# Reading an antibody interface on a DUF5615 protein

The target is a DUF5615 domain-containing protein from Candidatus Roizmanbacteria, possibly a single domain of it: MKFLVDENIPHSLIAFFIEKNYEILDVKNSKYHQANDEELSDLSVKENYIIITFDKDFLGIKKKQKQLRCIILNLSTLDVDYLKSYLEILFKKHKNILEKNNFLIFCKRDELVVF

The starting binder is an antibody Fv: VH: EVQLVQSGAEVKKPGASVKVSCKASGYTFLYEMLYWVRQAPGQGLEWIGEIKVYSGKTNFNEKFKSRATLTVDTSTSTAYLELSSLRSEDTAVYYCARWGGLDYWGQGTLVTVSS VL: DIQMTQSPSSLSASVGDRVTITCKASQNIRKRLAWFQQKPGKAPKGLIRSSGKLQSGVPSRFSGSGSGTDFTLTISSLQPEDFATYYCQQLYSELPTFGQGTKVEIK

Co-folded model of the target and the binder:
Amino acid sequence: MKFLVDENIPHSLIAFFIEKNYEILDVKNSKYHQANDEELSDLSVKENYIIITFDKDFLGIKKKQKQLRCIILNLSTLDVDYLKSYLEILFKKHKNILEKNNFLIFCKRDELVVF
Amino acid sequence: EVQLVQSGAEVKKPGASVKVSCKASGYTFLYEMLYWVRQAPGQGLEWIGEIKVYSGKTNFNEKFKSRATLTVDTSTSTAYLELSSLRSEDTAVYYCARWGGLDYWGQGTLVTVSS
Amino acid sequence: DIQMTQSPSSLSASVGDRVTITCKASQNIRKRLAWFQQKPGKAPKGLIRSSGKLQSGVPSRFSGSGSGTDFTLTISSLQPEDFATYYCQQLYSELPTFGQGTKVEIK
Repeated sequence: MKFLVDENIPHSLIAFFIEKNYEILDVKNSKYHQANDEELSDLSVKENYIIITFDKDFLGIKKKQKQLRCIILNLSTLDVDYLKSYLEILFKKHKNILEKNNFLIFCKRDELVVF
Repeated sequence: EVQLVQSGAEVKKPGASVKVSCKASGYTFLYEMLYWVRQAPGQGLEWIGEIKVYSGKTNFNEKFKSRATLTVDTSTSTAYLELSSLRSEDTAVYYCARWGGLDYWGQGTLVTVSS
Repeated sequence: DIQMTQSPSSLSASVGDRVTITCKASQNIRKRLAWFQQKPGKAPKGLIRSSGKLQSGVPSRFSGSGSGTDFTLTISSLQPEDFATYYCQQLYSELPTFGQGTKVEIK
């Protein structure tokens, strides 16, 4: 799986993806720094990335870009250990969703909603 | 503070190789994506290629792909550009630079290729 | 490859002048364009990303605009430290090509 990591994601969470041998595009440390959400969504579809973001605006973008693959972290914490644990559970328990051609996962503390 | 410090000027004969170093200082070297640019005397900027530090994956301008090698040494936080089969047209200042929120460039390395 | 063409190649201006530099792409690059400033003997410095997003520490007299193929860099009131060569760079393709540069000289 390939991940496009939005610039709002903590740097210490990038280590999680590297340690798991996932391919990432760290937006903040790439030529796409300060690209808008539409540009990032187009890139993700073109290059087959799953977007990781805190930005709820991707809910609206999903309506326009049906092929979007996105995980929105709507969690009340920036605790990196918590975020890592959440993602480990998500990737293990919901692998079937992550294998689909399009999805949006809206993550909440004790549940998630798939669109 | 992140700084990019390059190796000193080089004088080479046609057919030789040159290896330019770029030492990063700061805690984020692993997460960097570095690129190289050259500027012939009195000329504009020419993009050479880029490297993802954490994976060693590269992307090159096709013009240089057969002669250029990009590497990193994470133990010394140093990136390298090696250019082989030098010609007089390769006389230029060579820069390393970062993608990211702070646009930092190395000070440049003059490579002179003369018989 | 995406070709980037800057106009003019050079210009002469006085302190306080409004300066406009254009950059034209050979194909639609949306807003994926950056502007750089380079002074003699120095490395380039990033000014603007995404056509119009000013970088931290860059004076507000610098602005950028444009989308698609036509882009501009504007200096609203030229200062002595602004005499430099300016480059655009497209960030749309896998080969992020530069324009040929525009030299801004003191009149």

The site runs from Ile18 and the strand at Ile24–Asp26, through the Lys28–Ala35 loop, to an acidic helix carrying Glu38, Glu39 and Asp42. At the start, VH faces the strand, VL faces the helix, and both reach the loop.

Binder residues are labelled VH or VL and numbered sequentially along each chain; residues without a chain label belong to the target. Each variant is built on, and compared with, the best design so far, called the template. All structures and binding effects here are computed, and none has been measured.

## The CDR3 loops and their neighbours

My guess from the modelling is that VH Trp99Tyr/Gly101Pro strengthens binding. The tyrosine packs on Ser30 and Lys31 as the tryptophan did, while the proline rests against Lys28 and His33, which the glycine only grazed. Proline adds nonpolar surface and may stiffen CDR-H3, though the edits cannot be credited separately. Salt bridges appear from VH Glu50 to Lys31 and from VL Arg30 to Glu38, while hydrogen bonds from VL to Gln34 disappear. This variant becomes the template.

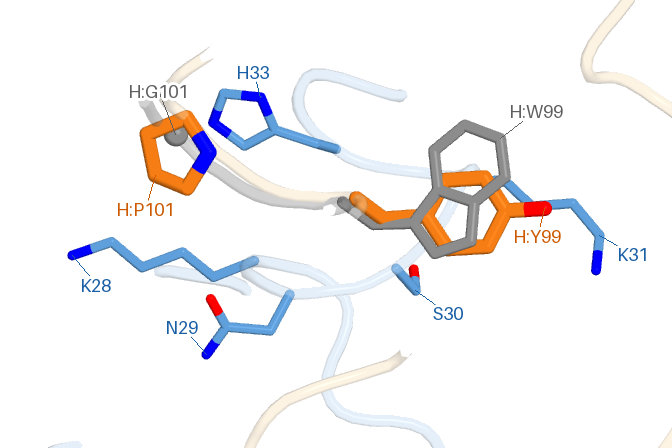
VH Trp99Tyr/Gly101Pro beside target Lys28, Ser30, Lys31 and His33, with old side chains gray, new ones orange and target residues blue. Throughout, dashed lines are the polar contacts of just the one model drawn; only those that persist from model to model count as bonds in the text.

Predicted consequence of VH Tyr54Arg/Gly100Ser with VL Leu91Phe: greatly weakened binding. In the template, VH Tyr54 lies on Ile18 and Ile24 and hydrogen-bonds to the Ile24 backbone, and a flexible, charged arginine probably suits that greasy patch poorly. The other edits add bulk beside the target loop. The variant has no reliable pose, so these explanations remain inferences.

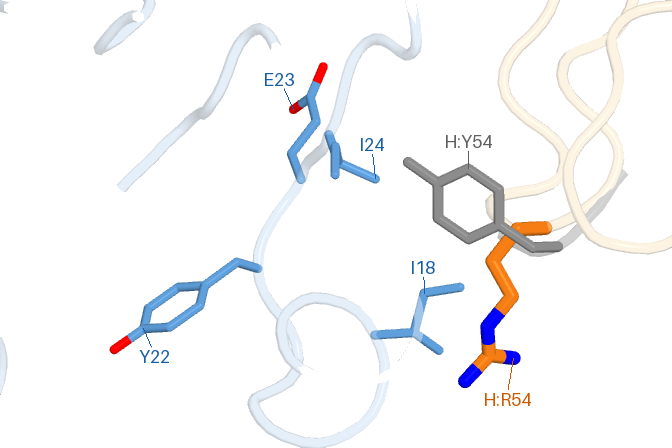
VH Tyr54Arg near target Ile18, Glu23 and Ile24.

VH Tyr99Val with VL Arg32Lys/Leu91Ile is expected to weaken binding sharply, and the model cannot place this variant with confidence. VL Arg32 normally bonds to the backbone of Lys31 and His33, packs on Tyr32, Ala35 and Glu39, and forms a salt bridge with Glu39. Lysine keeps the charge but lacks the flat guanidinium group that can serve several partners at once. Valine also removes the ring over Ser30 and Lys31.

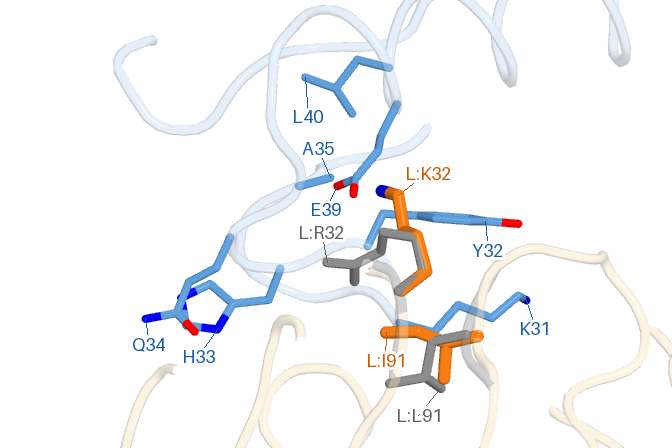
VL Arg32Lys/Leu91Ile laid onto the template's pose, near target Lys31, Tyr32, His33 and Glu39.

My prediction is that VL Tyr92Ile/Ser93Val weakens binding substantially. The original residues touch the target only lightly, around Lys31, Tyr32 and Asp42. The isoleucine makes no lasting contact, and the valine just brushes Lys31 and Lys46. Since some contacts are gained elsewhere, the interface does not explain so large a drop; adjacent β-branched residues may distort CDR-L3.

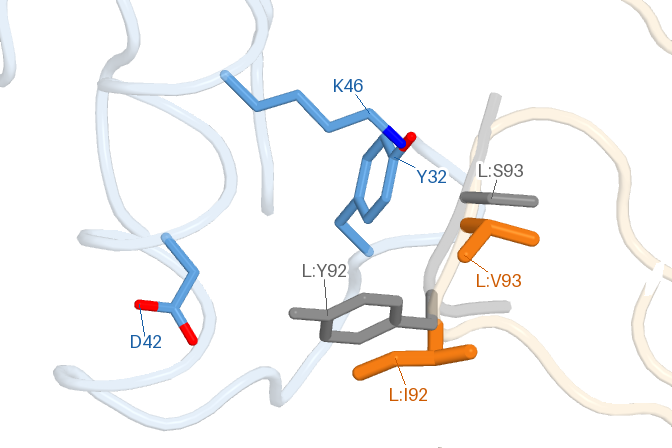
VL Tyr92Ile/Ser93Val near target Tyr32, Asp42 and Lys46.

Modelled consequence of VH Gly100Val with VL Ser93Pro: much weaker binding, with no dependable pose. VH Gly100 sits lightly against Lys28, Asn29, Ser30 and His33, where a branched side chain may not fit. Proline, for its part, restricts the CDR-L3 backbone next to Lys31 and Tyr32. Either edit could be responsible.

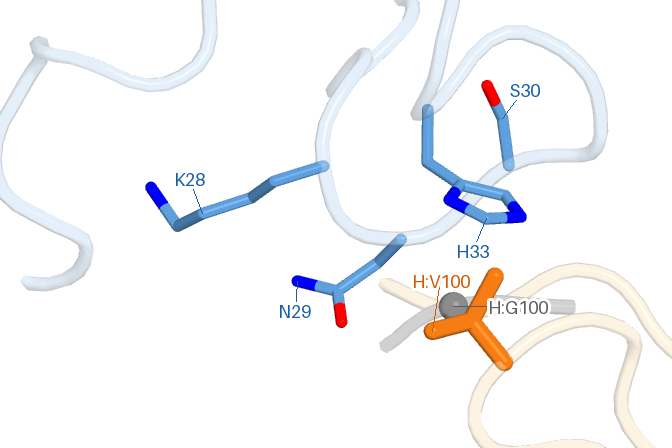
VH Gly100Val beside target Lys28, Asn29, Ser30 and His33.

## Along the target's loop, from Asp26 to Gln34

VH Met33Gln with VL Lys53Ser/Pro96Val is expected to improve binding. Where the methionine only packed on Ser30, the glutamine also packs on Asn29 and hydrogen-bonds to the Asp26 backbone, so an amide seems well matched to this polar surface. The serine gives up most of the contact with Gln34, and the valine takes over the proline's packing on Lys31. Nearby, VL Leu91 and VL Glu94 engage Lys31, and VL Tyr92 packs on Asp42, although VH Pro101 eases off Lys28. All three edits enter the template together.

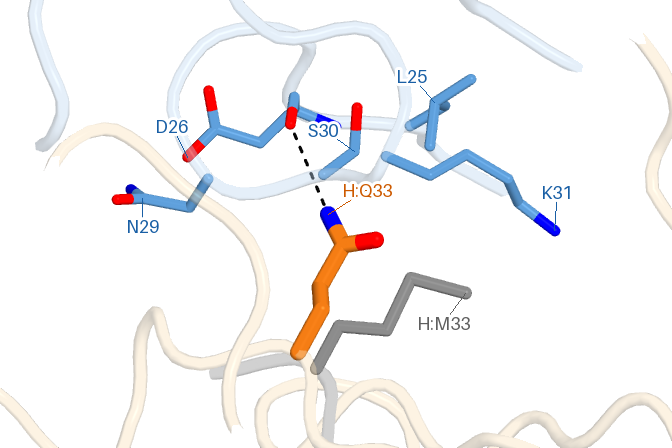
VH Met33Gln among target Asp26, Asn29, Ser30 and Lys31.

My guess from the computed result is that VL Lys31Asp/Arg49Lys greatly weakens binding, and no convincing pose emerges. VL Lys31 bonds to Glu39 through its backbone, which aspartate could also do, but the edit brings a negative charge toward an acidic helix. Repulsion is therefore a plausible cause. VL Arg49, a framework residue, only skims His33 and Gln34, leaving its part unclear.

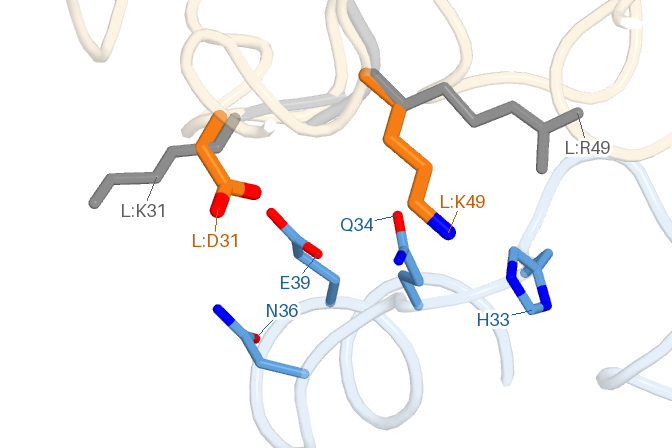
VL Lys31Asp/Arg49Lys laid onto the template's pose, near target His33, Gln34, Asn36 and Glu39.

Predicted consequence of VL Leu91Pro/Ser93Gly: severely weakened binding. The leucine's packing on Lys31 and the serine's backbone hydrogen bond to Tyr32 give way to faint contacts with Lys31. VH gains some packing, but VL also loses hydrogen bonds to His33, Glu39 and Asp42. Proline and glycine both change backbone preferences, so a reshaped CDR-L3 may be unsettling its neighbours.

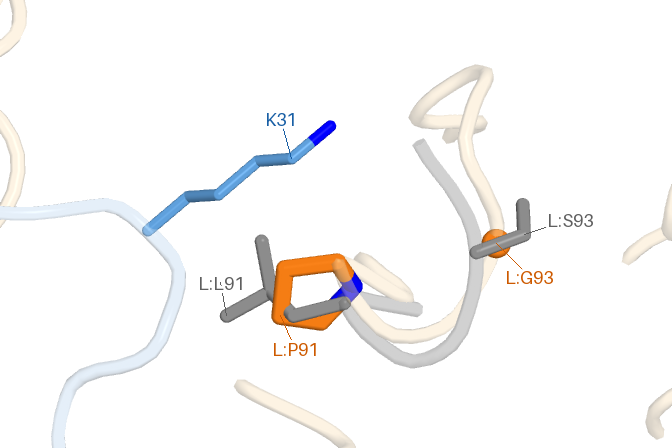
VL Leu91Pro/Ser93Gly near target Lys31, with the old binder laid onto the new pose.

VH Pro101Glu with VL Ser53Asp is expected to weaken binding. The glutamate still packs on His33, and the aspartate stays at the fringe of Gln34, so neither new charge finds a salt bridge. VH Lys52 gains one with Glu23, but VL Arg32 loses its bond to the His33 backbone. The cost may come from unpaired acids or from losing the proline's rigidity.

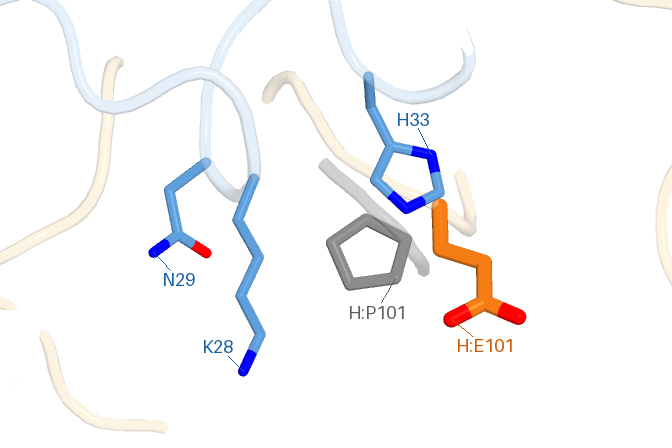
VH Pro101Glu near target Lys28, Asn29 and His33.

My prediction is that VH Tyr99Glu/Pro101Ser weakens binding drastically. These edits remove both rings with which CDR-H3 packs on Ser30, Lys31 and His33, and the variant finds no trustworthy pose. A glutamate near Lys31 might look attractive, but that lysine already pairs with VH Glu50, and a broad packing surface probably matters more here.

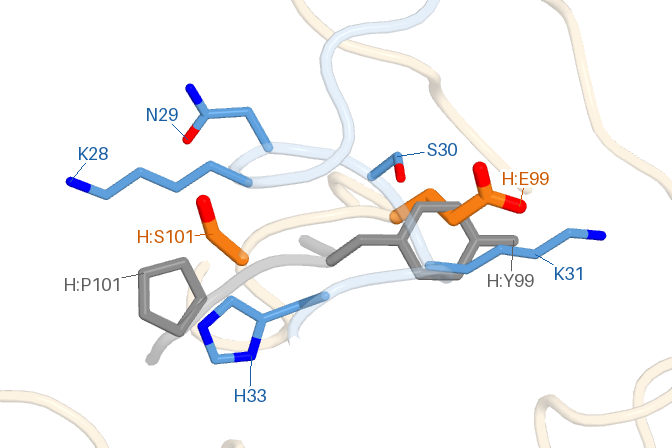
VH Tyr99Glu/Pro101Ser beside target Lys28, Ser30, Lys31 and His33.

## The VH tyrosines and VL arginines

Modelled consequence of VH Tyr54Ile with VL Arg32Ala: far weaker binding, without a credible pose. In this template VH Tyr54 packs on Ile18, Ile24 and Asp26 and hydrogen-bonds to the backbone of the latter two. Isoleucine is hydrophobic but has neither ring nor hydroxyl. Alanine strips away the arginine's links to the loop and Glu39, so both chains lose a likely anchor at once.

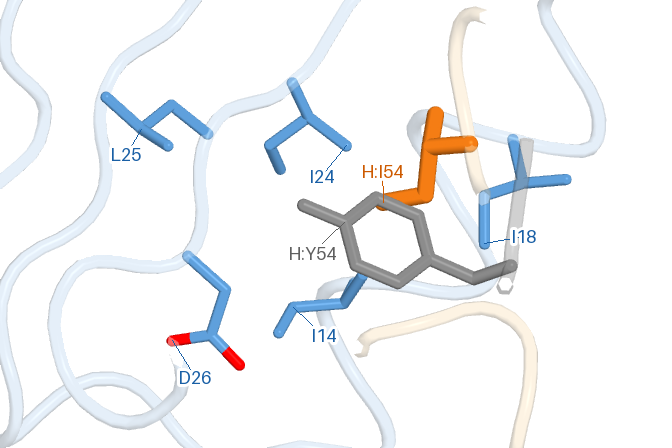
VH Tyr54Ile near target Ile14, Ile18, Ile24 and Asp26.

VH Tyr54Trp/Pro101Gln is expected to weaken binding greatly, and its placement is also uncertain. Tryptophan stays aromatic, but it is bulkier and holds its hydrogen-bond donor elsewhere, so it may be unable to copy the tyrosine's fit along the strand. The glutamine meanwhile replaces the proline on His33, which prevents blaming the tryptophan alone.

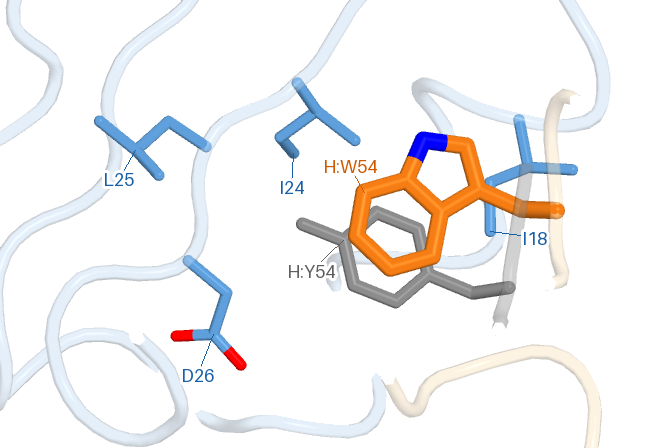
VH Tyr54Trp near target Ile18, Ile24, Leu25 and Asp26.

My guess from the model is that VH Tyr99Phe with VL Arg49Ile weakens binding. Phenylalanine preserves the packing on Ser30 and Lys31, and isoleucine grazes His33 and Gln34 just as arginine did, so the contacts do not account for the decline. Losing a hydroxyl and a charge may leave these positions less suited to a polar loop.

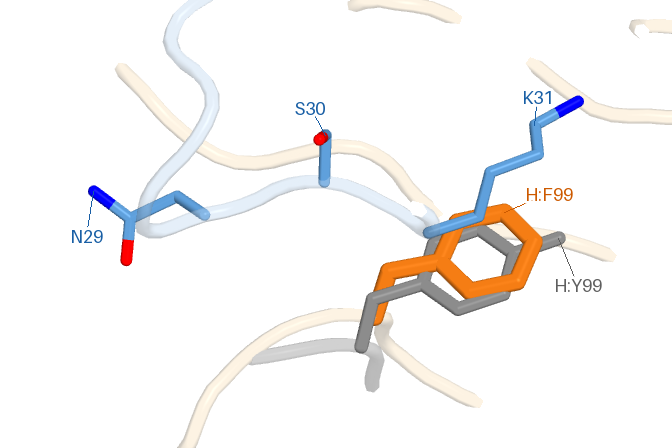
VH Tyr99Phe beside target Asn29, Ser30 and Lys31.

Predicted consequence of VL Arg30Lys/Arg49Gly: much weaker binding, with no settled pose. VL Arg30 lies across Glu38, Glu39 and Asp42 and forms salt bridges with Glu38 and Asp42. Lysine's single amino group may span those acids less well. The glycine removes only light target contacts, but could loosen the VL framework.

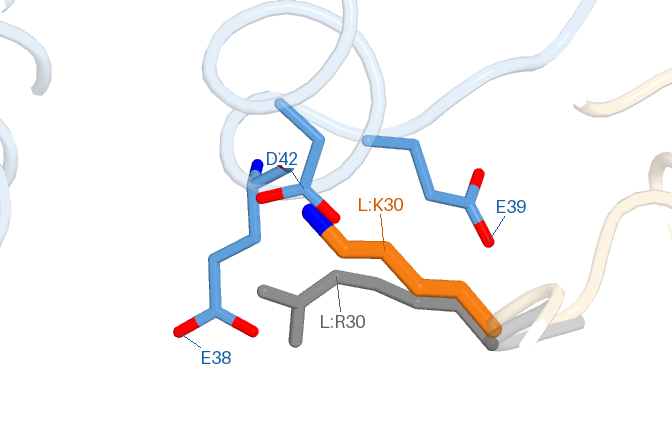
VL Arg30Lys laid onto the template's pose, near target Glu38, Glu39 and Asp42.

## The strand edge, the loop and the acidic helix

VH Glu32Ser/Lys52Ile is expected to improve binding. Neither the glutamate nor the serine has a lasting target contact, and the isoleucine touches Leu25 less than the lysine did. The visible gains lie elsewhere: VH Pro101 packs on Lys28 again, and the VL Ser93 backbone bonds to Lys31. Shedding two charges that lack steady salt bridges may help, although the local contacts offer no explanation. Both edits are carried into the template.

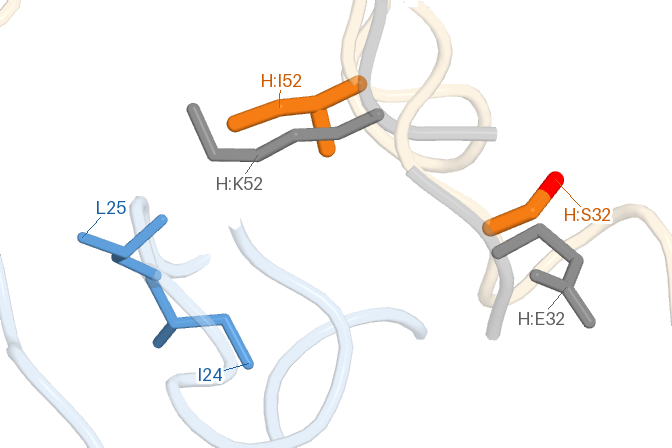
VH Glu32Ser/Lys52Ile near target Ile24 and Leu25.

My prediction is that VH Tyr99Gly with VL Arg30Gly weakens binding severely, and the modelled complex is unreliable. One glycine removes the ring on Ser30 and Lys31, and the other removes the salt bridges to Glu38 and Asp42. Both probably also make their loops more flexible, raising the cost of holding a bound shape.

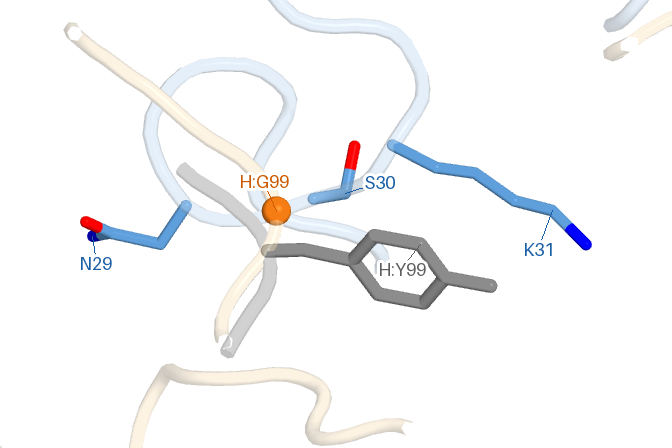
VH Tyr99Gly beside target Asn29, Ser30 and Lys31.

Modelled consequence of VH Gly100Met with VL Lys31Asn/Arg32Leu: greatly weakened binding. The methionine packs on Asn29 and His33, and the asparagine keeps the backbone bond to Glu39. The leucine retains the arginine's packing on Tyr32, Ala35 and Glu39, but loses its salt bridge and its bonds to the loop backbone, suggesting that packing cannot replace that polar network. VH Gln33 also loses its packing on Asn29, and VH Tyr54 shifts from Ile24 toward Ile14.

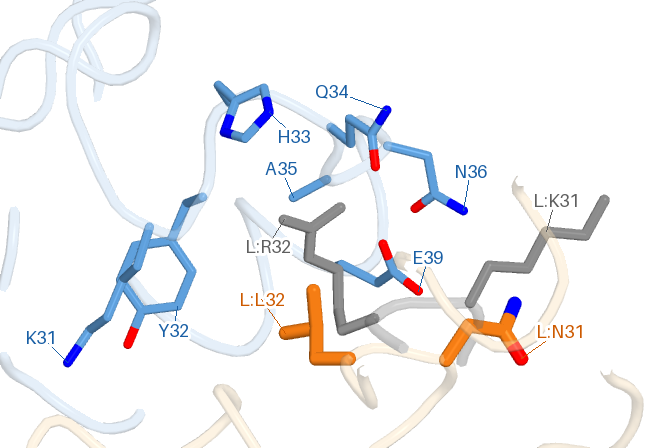
VL Lys31Asn/Arg32Leu near target Lys31, Tyr32, His33, Ala35 and Glu39.

VH Gly100Glu with VL Leu91Phe/Leu95Val is expected to weaken binding substantially. The glutamate packs on His33 and hydrogen-bonds to it, the phenylalanine keeps the packing on Lys31, and the valine loses a faint contact there. VH Gln33 gains a bond to the Lys31 backbone, yet packing is lost between VH Gln33 and Asn29, VH Tyr99 and Ser30, and VH Pro101 and Lys28. A side chain at VH position 100 may wedge its neighbours away from the loop.

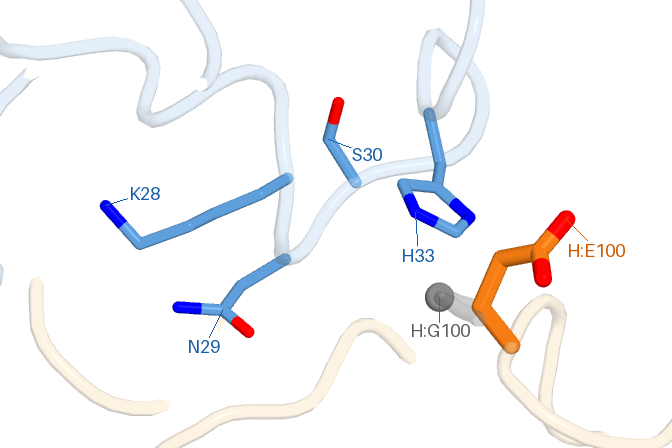
VH Gly100Glu beside target Lys28, Asn29, Ser30 and His33.

## The whole interface

The best design carries VH Glu32Ser/Met33Gln/Lys52Ile/Trp99Tyr/Gly101Pro and VL Lys53Ser/Pro96Val. It has a confidently modelled interface and is predicted to bind far better than the starting antibody.

Its sequences are: VH: EVQLVQSGAEVKKPGASVKVSCKASGYTFLYSQLYWVRQAPGQGLEWIGEIIVYSGKTNFNEKFKSRATLTVDTSTSTAYLELSSLRSEDTAVYYCARYGPLDYWGQGTLVTVSS VL: DIQMTQSPSSLSASVGDRVTITCKASQNIRKRLAWFQQKPGKAPKGLIRSSGSLQSGVPSRFSGSGSGTDFTLTISSLQPEDFATYYCQQLYSELVTFGQGTKVEIK

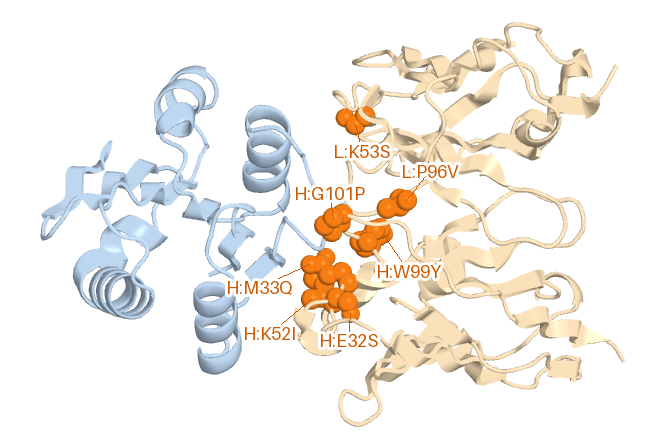
The final complex, with the target pale blue, the binder pale orange and the side chains that differ from the start as orange spheres.

Because every variant combines edits, preferences at single positions remain inferences. Along the strand, the predictions favor VH Tyr54, which combines hydrophobic packing with backbone hydrogen bonds, and an amide at VH Gln33 reaching Asp26. On the loop, they favor an aromatic ring at VH position 99, preferably tyrosine, followed by glycine and proline. Target Lys31 is a hub, paired with VH Glu50, flanked by VH Tyr99, VL Leu91 and VL Val96, and hydrogen-bonded to the CDR-L3 backbone. At the acidic helix, the predictions favor arginines at VL positions 30 and 32, whose guanidinium groups can reach several partners.

They disfavor variants that add a side chain at VH position 100, replace VH Tyr54 or either of those arginines (even with lysine), or disturb VL positions 91–93. Added acids also fare poorly, whether they face the loop or the helix. The changes the predictions favor leave the main anchors' chemistry intact and refine the fit around them.